The starting design is a nanobody of 119 residues, seated against a cupin 2 conserved barrel domain-containing protein from Leotiomycetes. Both chains are numbered sequentially as shown, without an antibody numbering scheme.

Target sequence: MSDSKPQLPAQEPPYDPSRPFPDLQLLYNNRIPNCPGMSIVAFQVNFLPNASTPPHTHPGAFVSANVVSGYVFNKMNDDPMELFGPGETFTEHPGCRHTISDNASATEPAMIVATMIVDTKVVEMNGIHGLLVIDEKYRQMVQEAQQKSQGPRA

Starting nanobody: ELQLVESGGGLVQAGGSLTVSCAASGFTFSDNTVGWSRQAPGKERELVAAIRLFFPIYYADTVKGRFTISRDNAKNTLYLQMNSLKPEDTAMYYCAKIFFIGNLRGNYWGQGTQVTVSG

Predicted starting complex, target first:
């Protein structure tokens, strides 16, 4: 097939908690010697087919993202959703809301490397767990989806 | 050096309970996705449960409601509490530093602890 690149949909999809979460793995967490007080933290983000990230923020972090393989949809704040493929990049300024971060394909995986610049005190005090915060509005929805996948009590 | 050492396996009757544990060293346990997989003889390895970064705990459908994963970051130890055990839970159980929940390649695994469920 000569073109497997996904197309932007006519309408931006609402968050669907039945879609798989992405898998994140820490690649490194280093203080930046020539920028004292700042750390660089990198994650590999693996999207199974149809994976979708709940709307979230990266508190205090400047994020640079590189698409390694596959295709992703990305939407920041109220900006239009965009499609990114292999070799393409995008950034997220501190305070941005990452409202769509999805695999654009229902059948093929995708992978990005996300690199964050963040205050050393923040990451060392709170650990990396504070670097992605699911929007409160979606936290209950995410928890309810997890409970359904474990089976309801009779 | 990164090390994962599983323990606590054994023989248990169907319907019984067992806890397996994993002592980890050589990485910051709380900063990583960690979990348990299992492999029965002649079967492919299957991810059973994982504590993820940022997102809710993963459980395989076959163990939901029966197994509970937990960790003690002060002891750098991961646990899997297995209740209502069935003969099909018989397997070697492996602790892992997880890179890919959906694809087990590239994950780092320990040597395993055997769980055998009789009856």
């Amino acid at each position: 097939m000569s073109d497997s690149k996904p197309q932007l949909p006519a309408q931006e999809p609402p968050y669907d908690p039945s879609r798989p979460f992405p898998d994140l793995q820490l690649l490194y967490n280093n203080r930046i010697p020539n920028c004292p007080g700042m750390s660089i933290v990198a994650f590999q983000v693996n999207f199974l087919p149809n994976a979708s990230t709940p709307p979230h923020t990266h508190p205090g972090a400047f994020v640079s993202a590189n698409v390694v393989s596959g295709y992703v949809f990305n939407k920041m704040n109220d900006d239009p959703m965009e499609l990114f493929g292999p070799g393409e990049t995008f950034t997220e300024h501190p305070g941005c809301r990452h409202t769509i971060s999805d695999n654009a394909s229902a059948t093929e995986p995708a992978m990005i490397v996300a690199t964050m610049i963040v205050d050393t005190k923040v990451v060392e005090m709170n650990g990396i767990h504070g670097l992605l915060v699911i929007d409160e509005k979606y936290r209950q929805m995410v928890q309810e989806a997890q409970q359904k996948s474990q089976g309801p009590r009779a | 050096e990164l090390q994962l050492v599983e323990s606590g396996g054994g023989l248990v009757q169907a319907g019984g309970s067992l806890t397996v544990s994993c002592a980890a060293s050589g990485f910051t346990f709380s900063d990583n996705t960690v979990g348990w997989s299992r492999q029965a003889p002649g079967k492919e390895r299957e991810l059973v449960a994982a504590i993820r970064l940022f997102f809710p705990i993963y459980y395989a459908d076959t163990v939901k409601g029966r197994f509970t994963i937990s960790r003690d970051n002060a002891k750098n130890t991961l646990y899997l509490q297995m209740n209502s055990l069935k003969p099909e839970d018989t397997a070697m159980y492996y602790c892992a530093k997880i890179f890919f929940i959906g694809n087990l390649r590239g994950n780092y695994w320990g040597q395993g602890t055997q769980v055998t469920v009789s009856g």

The structures, and every judgement of whether a change strengthens, weakens or preserves binding, are computed rather than measured.

All three binding loops reach the target. In CDR2, L53, F54, F55 and P56 lie across a largely nonpolar target surface that includes F21, L24, F43, I128, L132 and V142. In CDR1, D31 rests on target L26 and I128, while F99, F100 and I101 of CDR3 meet target Q25, N46 and D23, respectively. Each step makes replacements in the working design, the best one so far.

## Step 1: F100Y+N103L

Both replacements fall in CDR3, where F100 rests against target N46 and N103 has no lasting contact. Given F100Y+N103L, the model would expect improved binding, and this variant becomes the working design.

Y100 hydrogen-bonds to target N46 and also lies against F47, L48 and P109, while L103 reaches target L48. Elsewhere, binder T33 bonds to the backbone of target L24, R52 forms a salt bridge with target D23, and K97 meets target Q25. Tyrosine plausibly suits this mixed surface by adding a polar group to the ring, and leucine offers nonpolar contact, but their contributions cannot be separated.

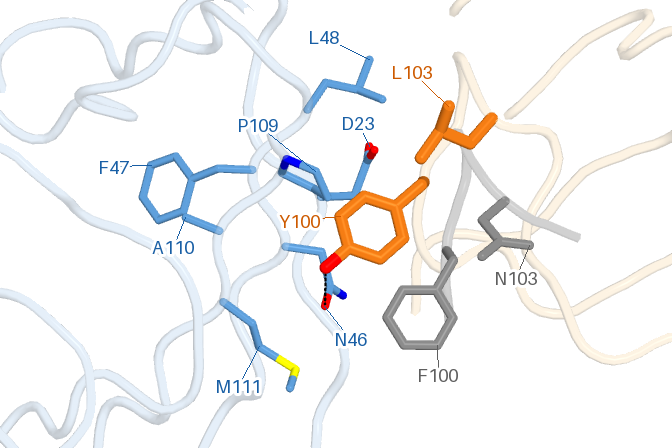
F100Y+N103L, with old side chains in gray, new ones in orange and target residues, including N46, F47, L48 and P109, in blue. In every panel, a dashed line is a polar contact in that particular model; the description keeps to bonds found in a majority of the models.

## Step 2: T28A+F55G

T28 in CDR1 makes no regular contact, whereas F55 in CDR2 sits among target F21, P22, T53, P54, L132 and I134. The T28A+F55G variant, modelled with the target, is seemingly a far weaker binder and is set aside.

No reliable placement emerges. Glycine removes the ring and loosens the backbone, so an emptied nonpolar pocket is a likely cause.

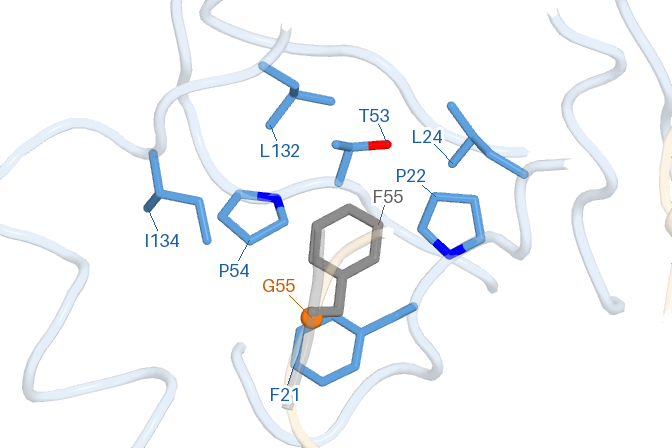
F55G, overlaid on the earlier pose, among target F21, P22, P54, L132 and I134.

## Step 3: F55G+R105E

The same ring is removed from its place by target F21 and L132, now with a charge reversal at CDR3 residue R105, which has no steady partner. The change is predicted to hurt badly and is not kept.

The complex is again uncertain. The shared loss of F55 is the natural suspect, leaving the effect of the charge unknown.

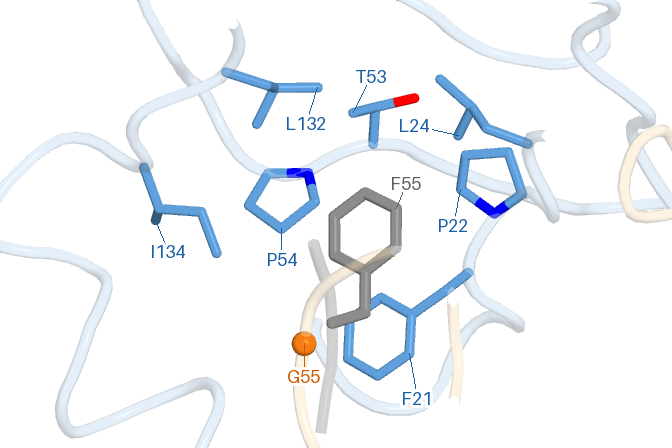
F55G, superimposed on the earlier pose, with target F21, L24, T53 and L132.

## Step 4: N32S+G102I

N32 in CDR1 hydrogen-bonds to the backbone of target L26, and G102 in CDR3 only grazes target L48. Given N32S+G102I, the model would expect diminished binding, so the working design stands.

I102 does settle against target L48, but S32 loses its hold, and the bonds from binder T33 and R52 to target L24 and D23 disappear. Serine may be too short to replace asparagine, or isoleucine may strain a loop shaped around glycine.

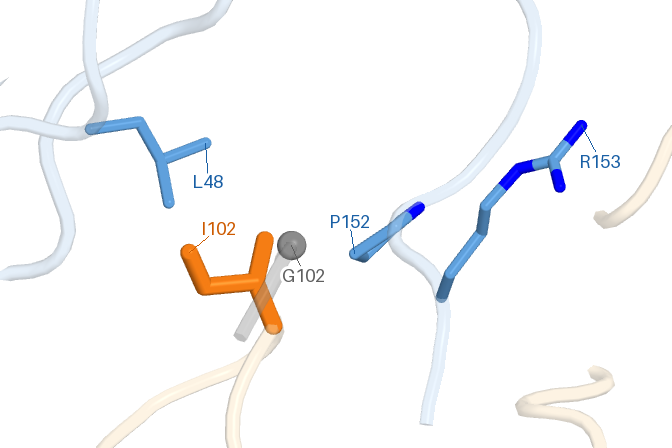
G102I beside target L48, P152 and R153.

## Step 5: T33S+F55G

T33 in CDR1 forms hydrogen bonds with target L24 and Q25, and F55 occupies the pocket by target F21 and P54. Modelled in complex, the T33S+F55G variant appears to bind much more weakly and is dropped.

Its position on the target is unresolved. Since serine retains the hydroxyl of threonine, the missing ring seems the larger disturbance.

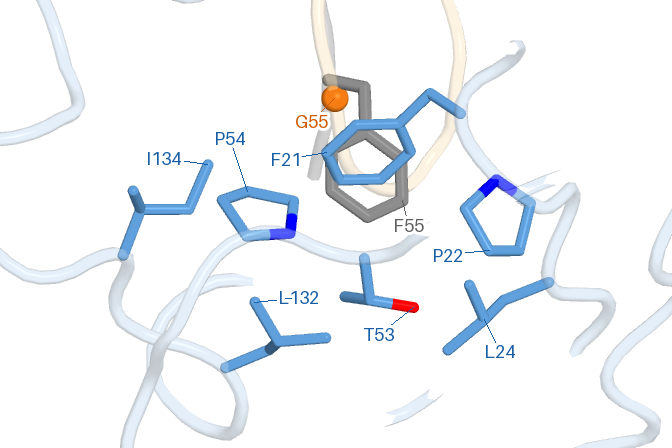
F55G with target F21, P22, T53, P54 and I134.

## Step 6: I57S+K97N

I57 in CDR2 brushes target Q146, and K97 in CDR3 lies against target Q25. In the prediction, I57S+K97N seems to hurt, and neither replacement is retained.

S57 remains at the fringe of target Q146, while N97 scarcely reaches target Q25. The shorter side chain at 97 may give up useful packing, though such small contact changes explain little.

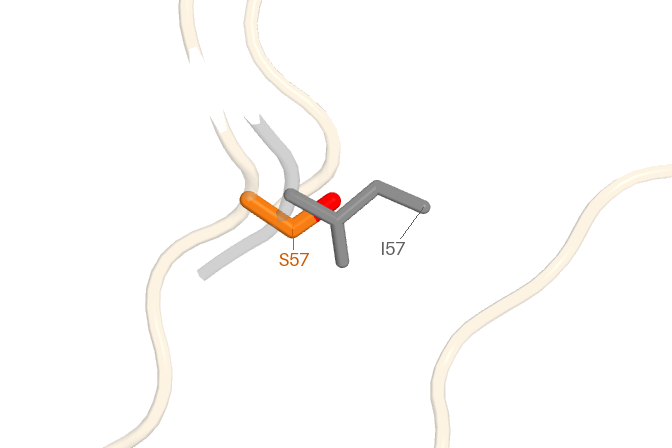
I57S, with no target residue near enough to be drawn.

## Step 7: F54V+F99E

F54 in CDR2 nestles among target L24, F43, I128, H129 and L132. F99 in CDR3 leans on target Q25 and bonds through its backbone to target N46. Given F54V+F99E, the model would expect greatly diminished binding, and the pair is discarded.

V54 keeps target H129 and L132 but loses L24, F43 and I128. E99 trades the packing on target Q25 for a hydrogen bond to Q44. New polar contacts probably cannot repay the surface that two rings covered.

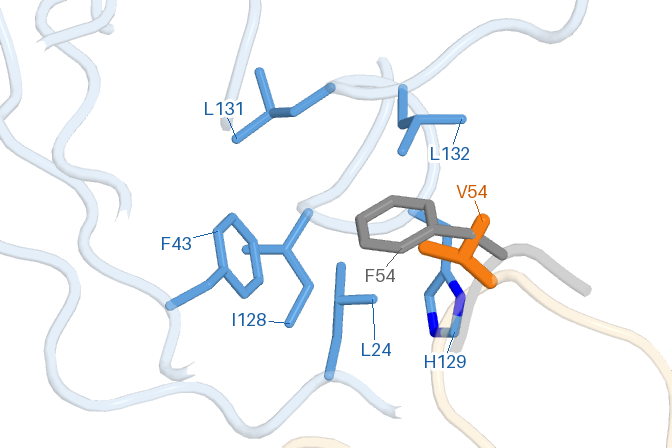
F54V among target L24, F43, I128, H129 and L132.

## Step 8: L53T+F99T

L53 in CDR2 touches target L24, F43 and I128, and F99 meets target Q25 and N46. The modelled L53T+F99T variant is seemingly a much poorer binder, leaving the working design unchanged.

T99 preserves both contacts, but T53 leaves target L24 and F43 and lies against I128 and H129. Binder T33, R52 and I98 also lose polar bonds. Threonine is probably too small and polar for the patch under position 53, although the loss of ring area at 99 may contribute.

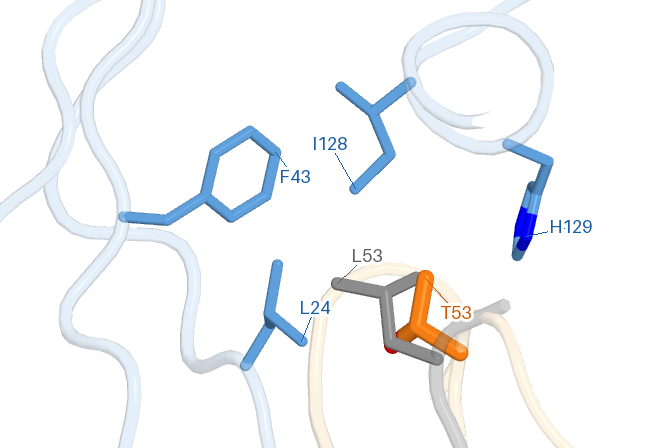
L53T beside target L24, F43, I128 and H129.

## Step 9: K97L+F99Y

Both CDR3 residues rest on target Q25, and the F99 backbone also bonds to target N46. The K97L+F99Y change is computed to do considerable harm and is not adopted.

The nanobody shifts, L97 has no stable contact, and Y99 only skims target Q25. Bonds to target L24 and D23 go too. The added hydroxyl may be hard to accommodate, or leucine may be a poor substitute for lysine beside a polar glutamine.

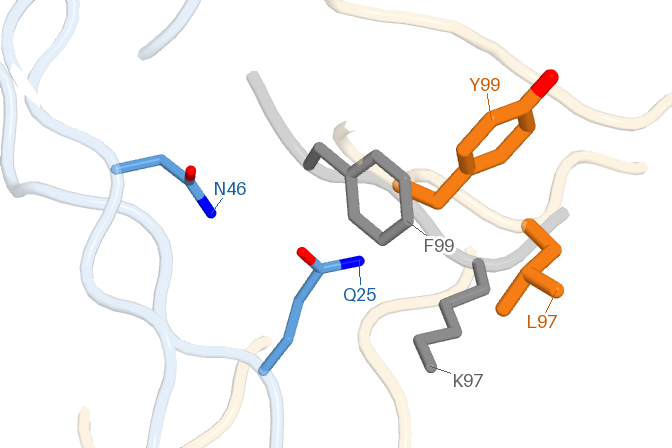
K97L+F99Y near target Q25 and N46.

## Step 10: D31E+P56A

D31 in CDR1 lies on target L26 and I128, sharing a backbone-to-backbone hydrogen bond with L26. P56 in CDR2 contacts target F21, V142 and Q146. Given D31E+P56A, the model would expect far weaker binding, and the working design is retained.

In a shifted pose, E31 keeps its packing but loses the backbone bond, and A56 has only a glancing contact with target Q146. Proline may both cover surface and brace CDR2, though the longer acid could also displace CDR1.

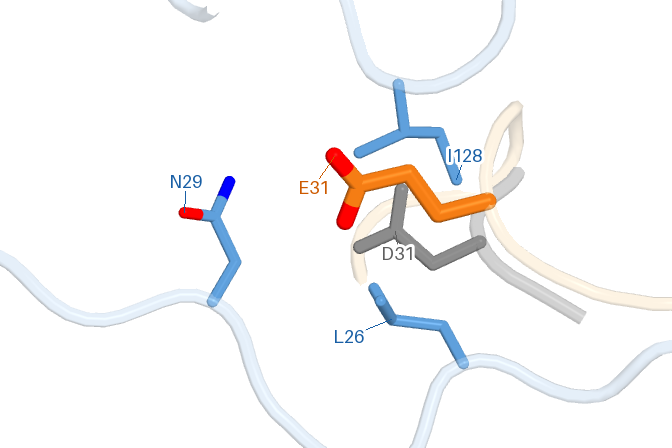
D31E with target L26, N29 and I128.

## Step 11: I101V+L103G

In CDR3, I101 touches target D23 and bonds to it through the backbone, while L103 covers target L48. The I101V+L103G variant looks weaker in the modelled complex and is passed over.

V101 keeps the contacts of isoleucine. G103 loses target L48, and binder Y100 loses its hydrogen bond to target N46, which suggests that the leucine helps hold the loop in place.

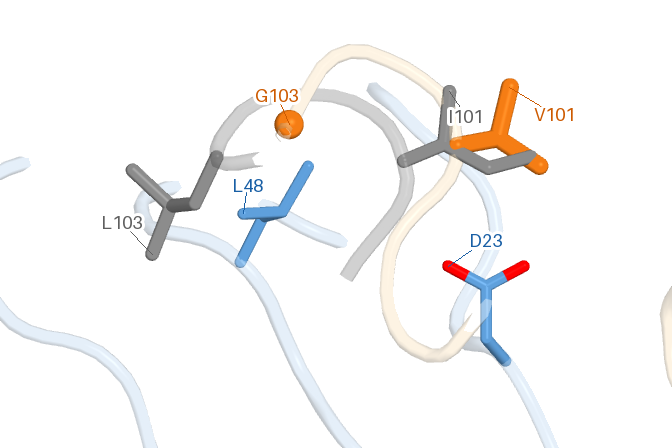
I101V+L103G beside target D23 and L48.

## Step 12: L53H+F54L

These CDR2 neighbours share target L24, F43 and I128, with F54 extending to target H129 and L132. By prediction, L53H+F54L hurts severely, and it goes no further.

No dependable pose is available to inspect. A polar histidine and a smaller, nonaromatic leucine presumably fit this oily patch less well.

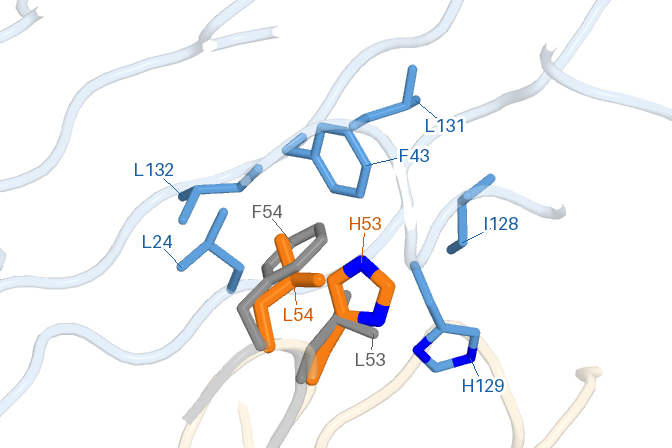
L53H+F54L, overlaid on the earlier pose, with target L24, F43, I128 and L132.

## Step 13: T28A+N107F

Neither T28 in CDR1 nor N107 in CDR3 has a persistent contact with the target. Given T28A+N107F, the model would expect stronger binding, and the variant becomes the working design.

The new side chains have no steady partners either, but the pose shifts. Binder Y100 now lies against and hydrogen-bonds to target D23, and its backbone bonds to target Q25. The contacts that binder T33, R52 and K97 gained in step 1 are lost, so they appear dispensable. An indirect effect on loop shape is possible, but the contacts do not reveal the cause.

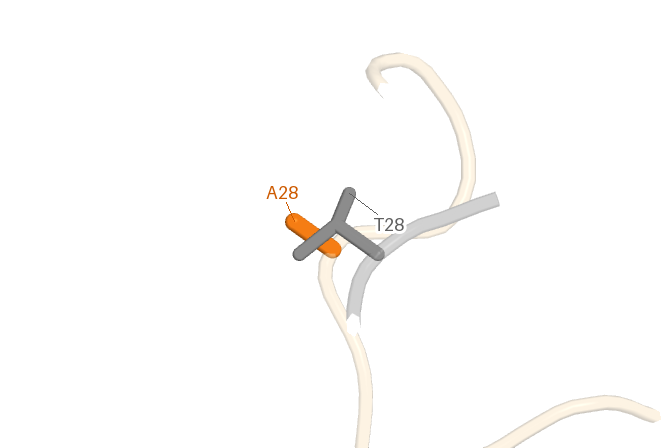
T28A, with no target residue close enough to be shown.

## Step 14: F55G+L103N

In the new working design, F55 fills its usual pocket and also touches target L24, while L103 rests on target P109. The F55G+L103N variant is modelled as a far weaker binder and is set aside.

The nanobody takes a different pose. G55 has no lasting contact, while N103 bonds to the backbone of target H129, L132 and I134 and touches V133. These bonds apparently do not compensate for the original seating.

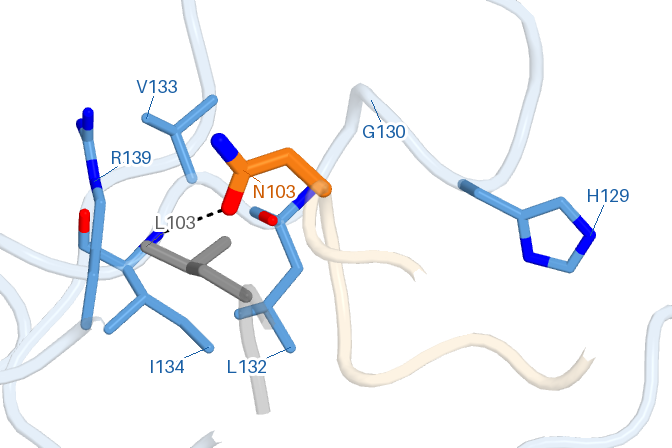
L103N, with the old binder laid onto the new pose, near target H129, L132, V133 and I134.

## Step 15: F55G+L103G

Glycine now replaces both F55, in the pocket by target F21, and L103, beside target P109. The change is expected to hurt greatly, and the working design stays.

The model cannot place the variant with confidence. Lost nonpolar contact and added flexibility in both loops are plausible reasons.

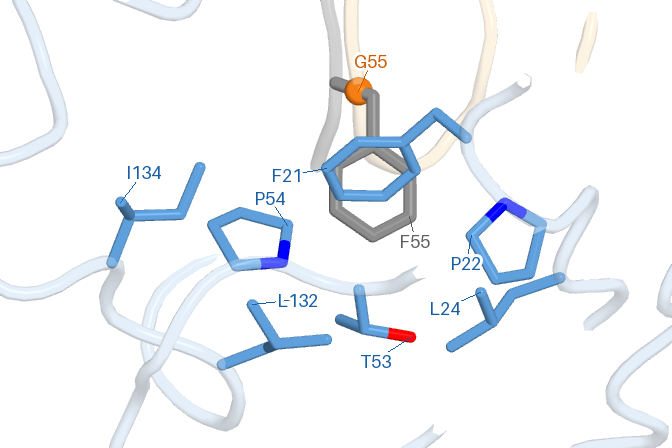
F55G among target F21, P22, L24, P54 and L132.

## Step 16: F54V+F55E

Together, the two CDR2 rings cover a target surface that includes F21, L24, F43, I128 and L132. Given F54V+F55E, the model would expect sharply reduced binding, and neither is carried forward.

No convincing complex results. Valine probably leaves space unfilled, while glutamate would bring a charge into mostly nonpolar surroundings.

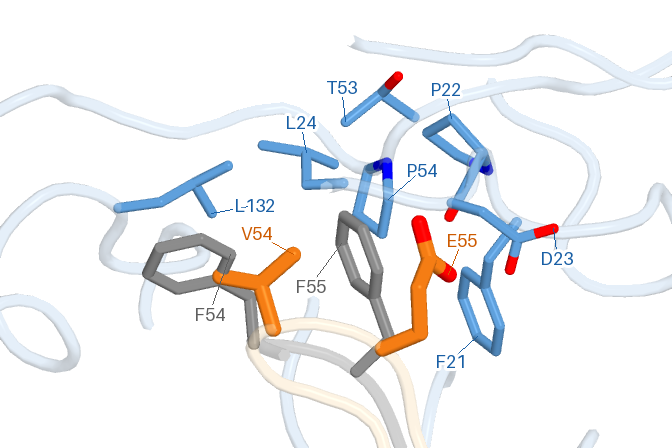
F54V+F55E, superimposed on the earlier pose, with target F21, D23, L24 and L132.

## Step 17: F54W+L103G

F54 sits between target L24, F43, I128, H129 and L132, and L103 meets target P109. Modelled with the target, the F54W+L103G variant is seemingly a much weaker binder and is not kept.

Its placement is uncertain. Tryptophan may be too bulky for the site, though the glycine at 103 could share the blame.

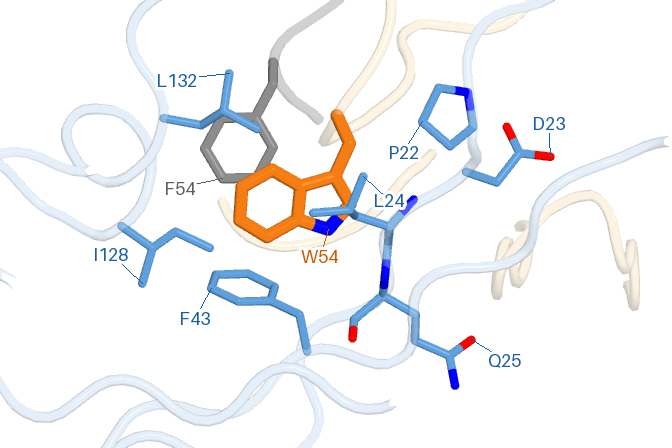
F54W, overlaid on the earlier pose, near target L24, F43, I128 and L132.

## What the target asks of a binder

The best design overall is that of step 13, carrying T28A+F100Y+N103L+N107F. It is predicted to bind far better than the start, and its interface is modelled with confidence.

Final nanobody: ELQLVESGGGLVQAGGSLTVSCAASGFAFSDNTVGWSRQAPGKERELVAAIRLFFPIYYADTVKGRFTISRDNAKNTLYLQMNSLKPEDTAMYYCAKIFYIGLLRGFYWGQGTQVTVSG

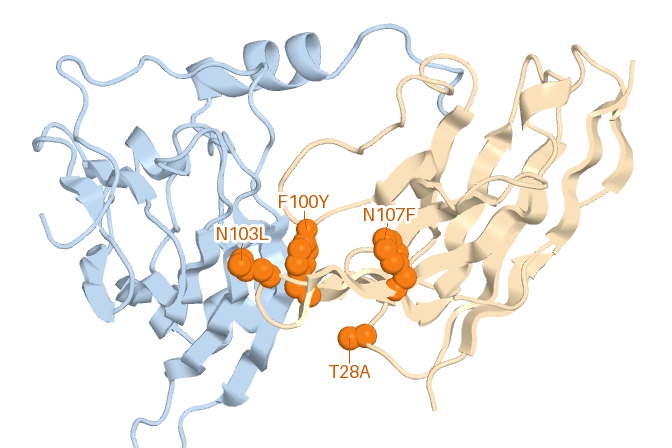
The whole final complex, with the target in pale blue, the binder in pale orange and the side chains of T28A+F100Y+N103L+N107F as orange spheres.

The predictions favor a nonpolar CDR2 at the heart of the interface: leucine at 53 and phenylalanine at 54 against target L24, F43 and I128, phenylalanine at 55 among target F21, P22, P54, L132 and I134, and proline at 56 beside target V142. Every variant that alters this stretch fares far worse, although each carries two replacements. The evidence is strongest for F55, whose loss is costly with every partner tried.

Around this core, they favor side chains that combine packing with hydrogen bonding. Tyrosine at binder position 100 serves target D23 and N46, glycine at 102 bonds through its backbone to target Q44 and N46, and leucine at 103 covers target P109. In CDR1, S30 and D31 hold the edge at target H129, L26 and I128. Binder A28 and F107 are favored as a pair without steady contacts, and K97 and F99 are prudently retained, since no variant replacing them improves the prediction.

The predictions argue against shrinking the CDR2 side chains, putting polar or charged groups among them, and probably enlarging F54 or trimming L103. On this target, a new hydrogen bond is not expected to make up for lost nonpolar fit.